Target, a response regulator receiver protein from Sphaerobacter: MSRILVVEDEPNLAQALGEYLSELGYVVEVVAHGEQAVKRATAAPPDLIVMDLMMPHLNGGEAARMLRQHAHTASIPIIAISALGNADELASVLPIDALLHKPFDLDELGEAVTTRVPPRFETPATAQPGEA

Starting design, a 93-residue minibinder: MEIKVDLFYNPRKGYAWLMVEFRSEDGLKSRVVRMPVEEAERKFDELVRALRERRVVRERARERRNIRSVRFLLSEGPFRSAEEFEEFLEAIL

Co-folded model of the target and the binder:
């Protein structure tokens, strides 16, 4: 099963994102801090990371750089989320694979994730015959 | 100013997420709440209707799968402050 690590310190948003990605067919873990993100990804590498750049303690940019330093996590796609007005400039110097500006559509997140790592479930071809 | 209202339902759990985000010059304010699907649908419709009454410049609506989304671009600040927007949300949510 494709595994996603969501790193977001606002609890309701983190849970909503996790549930959305689970409905797309991913196994989702949620952590609130960049330090936890590095620890969890190192212990059990996810297939993709969704990470807010603005977090207390260890920010998302620092977490991304740390993940790139370890062989087991260096190639994991990172989709960053930012409310910053200068987020595009930050993204150009950070080792991330995509940036979503808040406010973003959940469909935008879903598309960014699915194009990089497919979910474990196939398309629902067996469900199509009755849906005209 | 930009406001986004999302309704995301979790069909397996019988509730929905109502997610409201407000971007102003001072940054982003968000309110994300979980409630029963029927209540979430009523509050989504109430929020959208109330925002339409406030001189919206542009409105973009999307519906796909388990998501309804409306984005408003407000030209002249129908809310004078983030505090006024929070009061507006509190009256509906």

The target site comprised a helical face spanning Asn12 to Glu23, loops bearing Ala83 and Lys102 to Asp105, and an acidic helix beginning at Leu106. The binder faced it mainly with β-strands. All structures and binding effects were computed and would require experiments to confirm them.

## Step 1: Asn10Ile, Arg34Met, Ser69Ala

Binder Asn10 hydrogen-bonded to target Glu19, Arg34 grazed target Gln15 and Glu19, and Ser69 grazed target Asp105. With all three replaced, predicted binding was much weaker, and no reliable pose emerged. Removing polar partners from an acidic surface may have been costly, but the substitutions could not be separated.

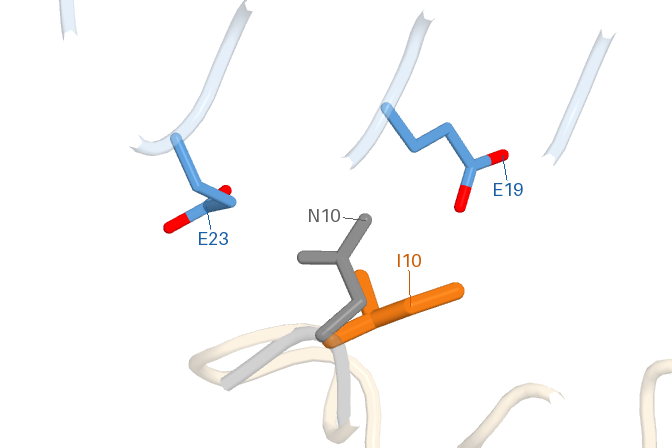
Asn10Ile near target Glu19 and Glu23, overlaid on the earlier pose, with the old side chain gray, the new one orange and target residues blue. Dashes in these pictures mark polar contacts in a single prediction; the text counts only contacts that most of the models share.

## Step 2: Phe8Tyr

Phe8, on the binder's first strand, packed against target Glu19, Tyr20 and Leu106. Tyrosine was strongly disfavored by the calculation. The complex could not be placed with confidence, leaving the cost of the added hydroxyl unexplained.

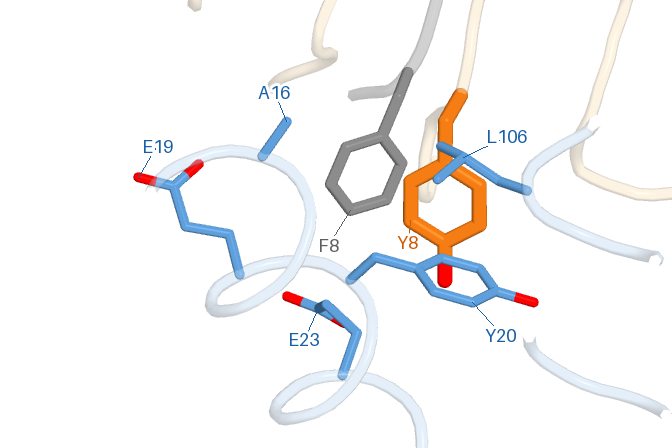
Phe8Tyr beside target Glu19, Tyr20 and Leu106.

## Step 3: Lys4Leu

On the same strand, Lys4 lay against target Pro103, Phe104 and Asp105 and hydrogen-bonded to the Phe104 backbone. The leucine variant scored below the starting design. It had no dependable pose, so a poor fit against this loop was only a conjecture.

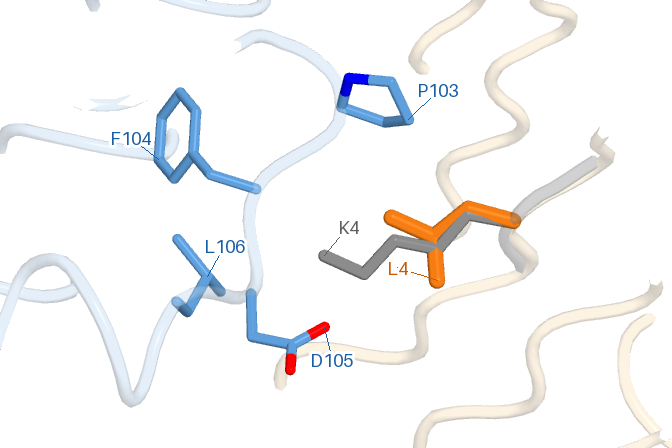
Lys4Leu overlaid on the earlier pose, near target Pro103, Phe104 and Asp105.

## Step 4: Tyr15His, Met19Ile, Glu21Gln

On the binder's second strand, Tyr15 packed against and hydrogen-bonded to target Glu19, Met19 touched target Ala16, and Glu21 touched target Pro103. The modelled interface improved, and all three substitutions were carried forward. His15 kept the hydrogen bond, Ile19 lightly touched target Ala16 and Leu106, and Gln21 added a hydrogen bond to the target's Phe104 backbone. Binder Arg64 also gained a salt bridge with target Glu111. An amide can donate a hydrogen bond where a carboxylate cannot, which may have helped, although no substitution was tested alone.

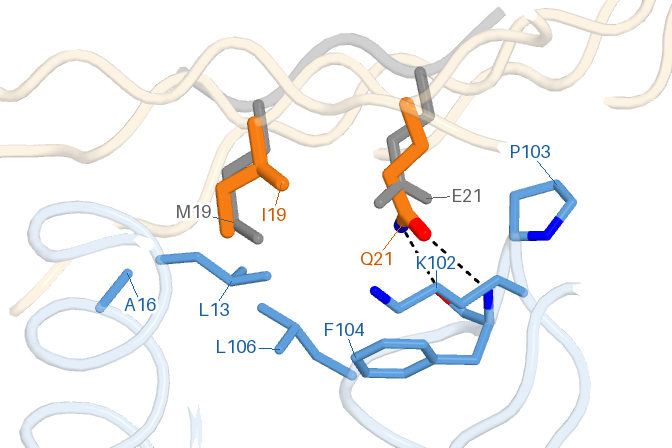
Glu21Gln and Met19Ile near target Ala16, Pro103, Phe104 and Leu106.

## Step 5: Phe8Tyr

Tyrosine was tried in the new background, where Phe8 still contacted target Glu19, Tyr20 and Leu106. Predicted binding was essentially unchanged, and phenylalanine stayed. Tyr8 preserved the packing and hydrogen-bonded to target Glu23 and the Glu19 backbone, but binder Arg12 lost its salt bridge with Glu23. These changes may have cancelled out; the contrast with step 2 suggested a dependence on neighboring residues.

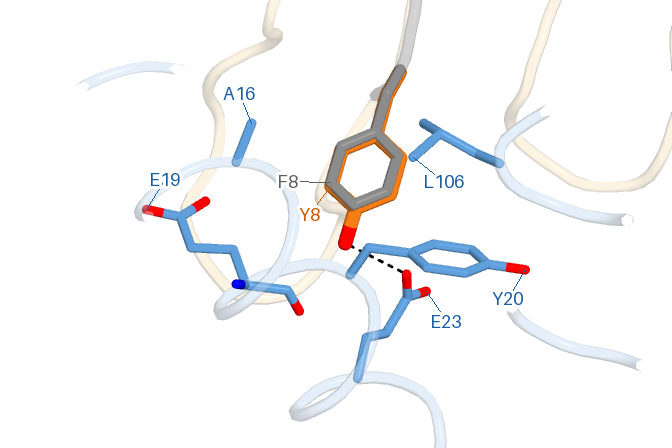
Phe8Tyr among target Glu19, Tyr20, Glu23 and Leu106.

## Step 6: Leu73Glu

Leu73, on the binder's fifth strand, had no consistent target contact. The variant scored level with the best design so far and was not kept. Glu73 also stayed clear of the target, which probably explained the indifference, although binder Arg71 lost its hydrogen bond to the backbone of target Pro103.

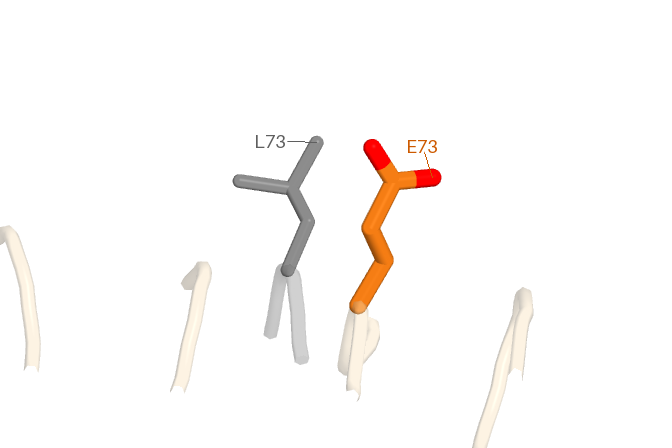
Leu73Glu, with no target residue close enough to be drawn.

## Step 7: Phe8His

Histidine replaced the binder ring resting on target Glu19, Tyr20 and Leu106. The result was a far poorer predicted binder, without a credible pose. A smaller, more polar ring may have covered the hydrophobic Tyr20–Leu106 patch inadequately.

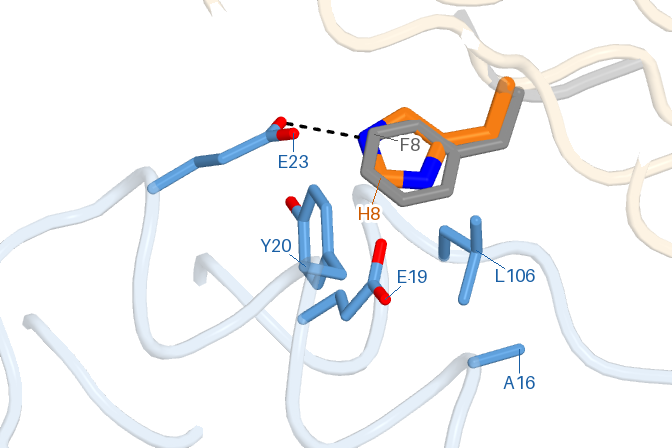
Phe8His near target Glu19, Tyr20 and Leu106.

## Step 8: Lys4Val

Binder Lys4 now packed along target Pro103 to Asp105 and formed a salt bridge with Asp105. Predicted binding was stronger with valine, which was carried forward. Val4 retained the packing without the salt bridge. Binder Asp6 shed its unfavorable charge pairing with target Asp105, packed against Asp105 and Leu106, and hydrogen-bonded to the Leu106 backbone. A short, β-branched side chain probably let the strand settle more snugly, outweighing the loss of this salt bridge and the one between binder Arg64 and target Glu111.

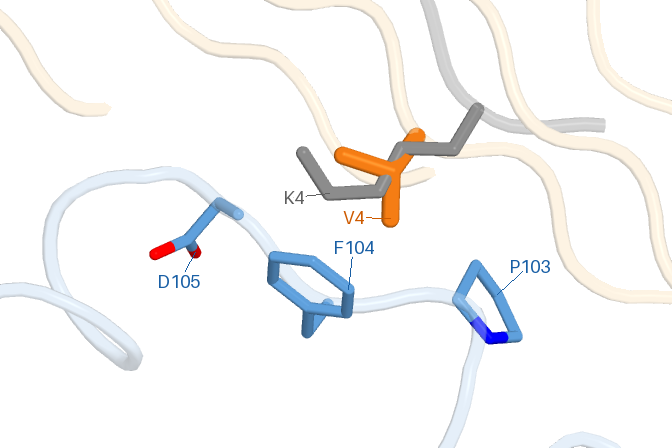
Lys4Val against target Pro103, Phe104 and Asp105.

## Step 9: Lys13Arg

Lys13, in a binder loop, only brushed target Glu19. Arginine scored below the best design so far, despite forming a salt bridge with Glu19. The contacts did not explain the decline, though exposed ion pairs often contribute little.

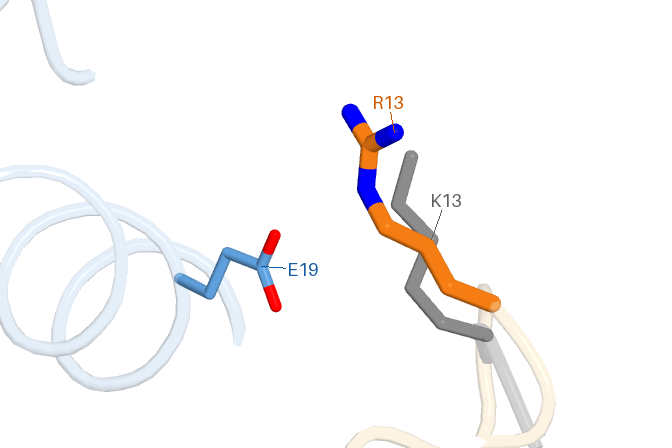
Lys13Arg beside target Glu19.

## Step 10: Asp6Val, Arg64Glu, Ser69Asp

Binder Asp6 contacted target Asp105 and the Leu106 backbone, Arg64 paired with target Asp107, and Ser69 lay at the edge of target Asp105. The modelled interface deteriorated sharply, and no trustworthy pose remained. Removing a hydrogen-bond acceptor and placing two new carboxylates near acidic target residues were both plausible causes.

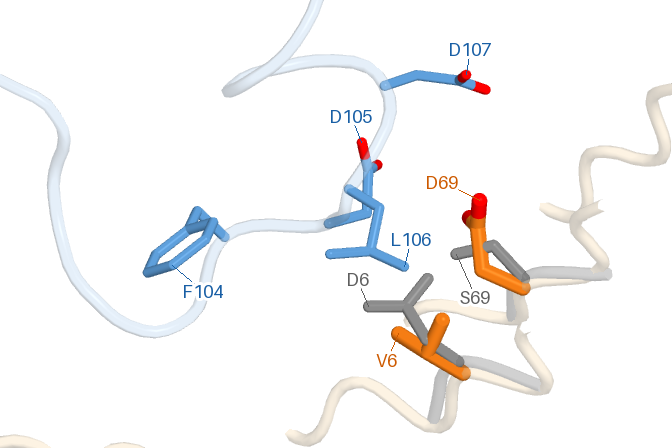
Asp6Val and Ser69Asp overlaid on the earlier pose, near target Asp105, Leu106 and Asp107.

## Step 11: Val4Leu

Binder Val4 sat against target Pro103, Phe104 and Asp105. Leucine was disfavored by the calculation. It touched the same residues, and binder Arg62 gained a salt bridge with Asp105, but binder Asp6 no longer packed against target Leu106. The longer side chain may have held the strand slightly away.

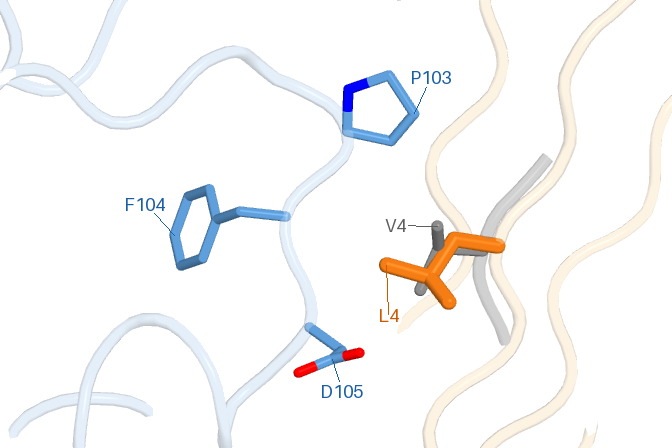
Val4Leu against target Pro103, Phe104 and Asp105.

## Step 12: Phe8Asn, Trp17Ile, Arg23Leu

Binder Phe8 covered target Glu19, Tyr20, Glu23 and Leu106. Binder Trp17 spanned target Asn12, Gln15, Ala16 and Glu19, hydrogen-bonding to the last, while binder Arg23 bonded to the backbone of target Ala83. Predicted binding became far weaker. Asn8 hydrogen-bonded to Glu23 but packed only on Leu106, Ile17 reached only Glu19, and Leu23 shifted to target Pro103. Losing two aromatic rings probably left the helix poorly covered, though their individual effects were unresolved.

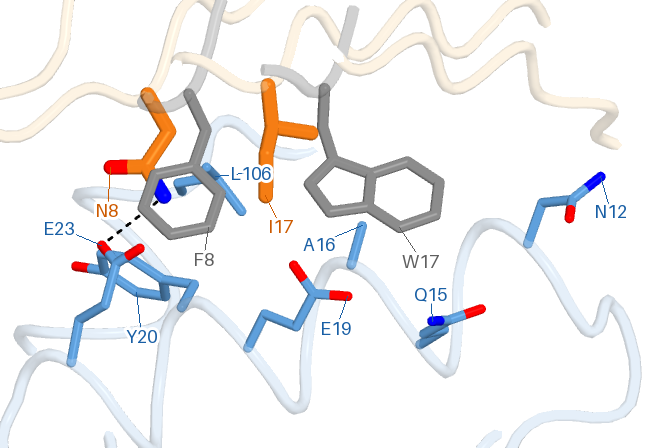
Phe8Asn and Trp17Ile facing target Asn12, Gln15, Ala16, Glu19, Tyr20, Glu23 and Leu106.

## Step 13: Arg23Ile

Binder Arg23, which touched target Ala83 and hydrogen-bonded to its backbone, was replaced alone. The calculation showed no clear preference, and arginine stayed. Ile23 packed against target Pro103, apparently compensating for the lost bond. This tolerance hinted that the two aromatic positions had mattered more in step 12.

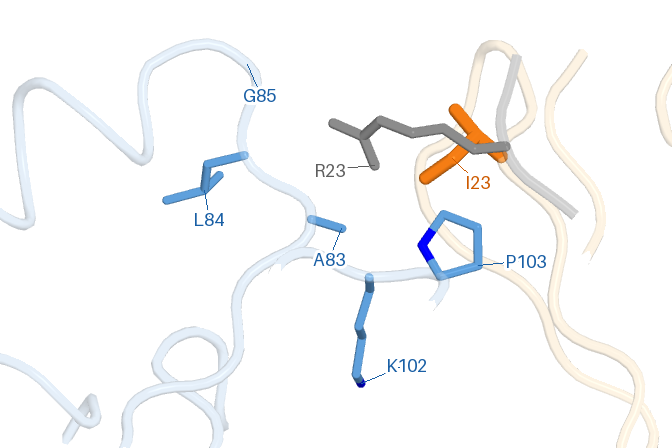
Arg23Ile near target Ala83, Lys102 and Pro103.

## Step 14: Arg71Met

From the binder's fifth strand, Arg71 hydrogen-bonded to the backbone of target Pro103 and formed a salt bridge with target Glu108. Methionine scored far below it. Met71 made no lasting target contact, and binder Asp6 lost its bond to the backbone of target Leu106. The positive charge was probably important, since losing the Pro103 bond had been tolerated in step 6.

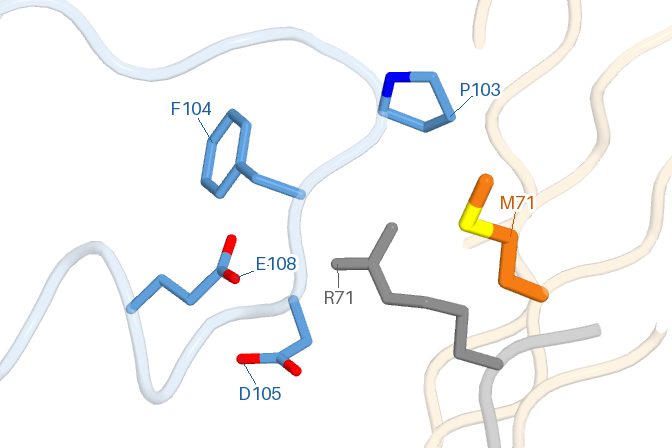
Arg71Met near target Pro103, Asp105 and Glu108.

## Step 15: Ile67Leu

Ile67, also on the binder's fifth strand, packed against target Tyr20 and Leu106. Leucine gave a better predicted binder and was carried forward. Leu67 contacted target Leu106 and Asp107, while binder Arg60 and Arg64 gained salt bridges with target Glu108 and Glu111, respectively. The altered branching may have seated this edge of the sheet better against the acidic helix.

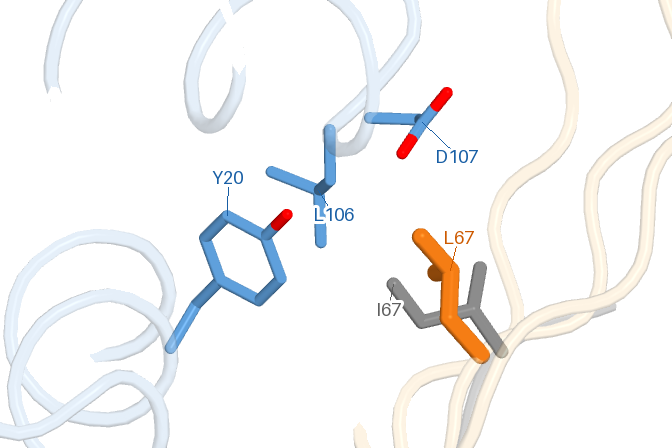
Ile67Leu near target Tyr20, Leu106 and Asp107.

## Step 16: Val4Leu

With Leu67 in place, binder Val4 still rested on target Pro103 to Asp105. The modelled interface deteriorated when leucine replaced it. Leu4 kept those contacts, but binder Asp6 again lost its packing on target Leu106, and binder Arg60 its salt bridge with target Glu108. The recurrence supported a size limit at this position.

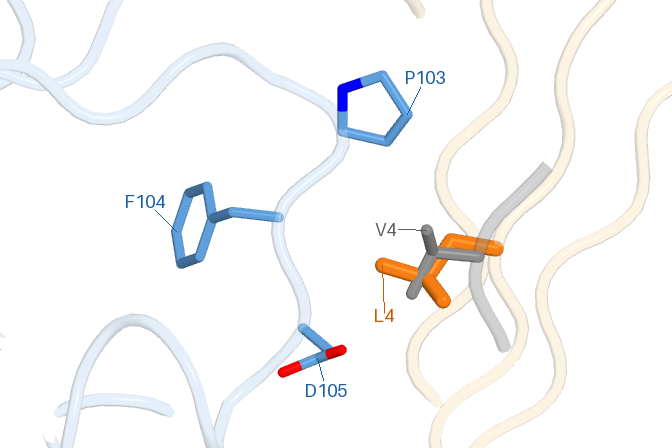
Val4Leu beside target Pro103, Phe104 and Asp105.

## Step 17: Glu53Arg

Glu53, in the binder's helix, made no persistent target contact. Arginine was heavily disfavored by the calculation. It did not engage the target either, yet both salt bridges gained in step 15 disappeared, as did packing between binder Val4 and target Phe104. An indirect effect on the binder's arginine-rich fourth strand was possible, but the contacts did not establish a cause.

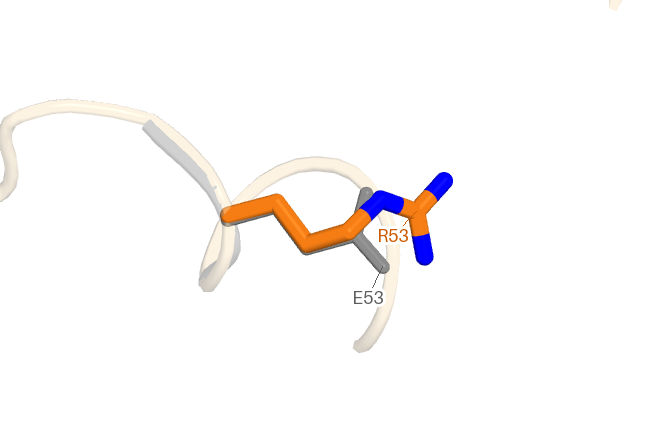
Glu53Arg, with the old binder overlaid on the new pose and no target residue near enough to draw.

## Step 18: Val4Leu, Phe8Tyr, Asp26Arg

Binder Val4 contacted target Pro103 to Asp105, Phe8 contacted target Glu19, Tyr20, Glu23 and Leu106, and Asp26, in a binder loop, had no regular partner. Predicted binding was much weaker, with no reliable pose. Leu4 had been unfavorable alone and Tyr8 neutral at best, so both may have contributed; Arg26 was never tested separately.

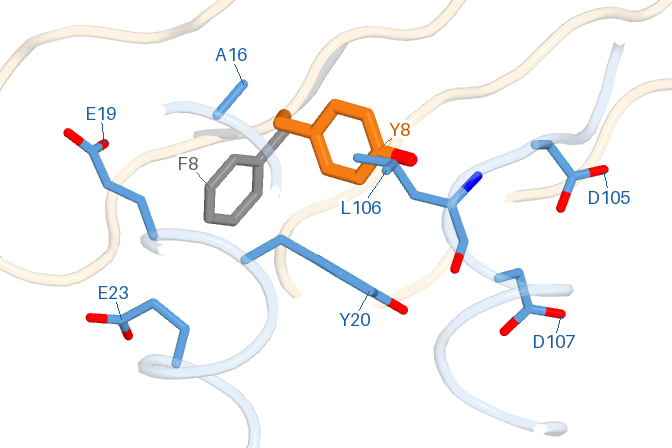
Phe8Tyr overlaid on the earlier pose, near target Glu19, Tyr20, Glu23 and Leu106.

## Final design and target preferences

The best design came from step 15 and carried Lys4Val, Tyr15His, Met19Ile, Glu21Gln and Ile67Leu. It scored far above the starting design, with a confidently modelled interface.

Final sequence: MEIVVDLFYNPRKGHAWLIVQFRSEDGLKSRVVRMPVEEAERKFDELVRALRERRVVRERARERRNLRSVRFLLSEGPFRSAEEFEEFLEAIL

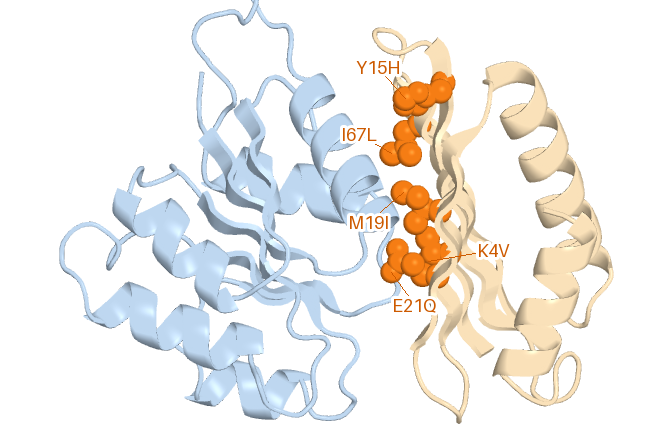
The final complex, with the target pale blue, the binder pale orange and side chains differing from the start as orange spheres.

The predictions favored compact, well-fitted hydrophobic side chains at binder positions 4 and 67: valine against target Pro103 to Asp105, and leucine against target Leu106. Phe8 suited the Tyr20–Leu106 patch, and Trp17 covered the adjoining helix, although its contribution was not isolated. Binder Asp6 and Gln21 hydrogen-bonded to the target backbone, while Asn10 and His15 bonded to target Glu19. Positive side chains complemented the acidic helix, with the clearest evidence for binder Arg71, accompanied by Arg60 and Arg64.

The calculations disfavored leucine at binder position 4, histidine at 8, methionine at 71, and combinations that removed both aromatic rings or added acids facing target Asp105 and Asp107. Extra positive charge or salt bridges were not sufficient in themselves: arginine was disfavored at binder positions 13 and 53.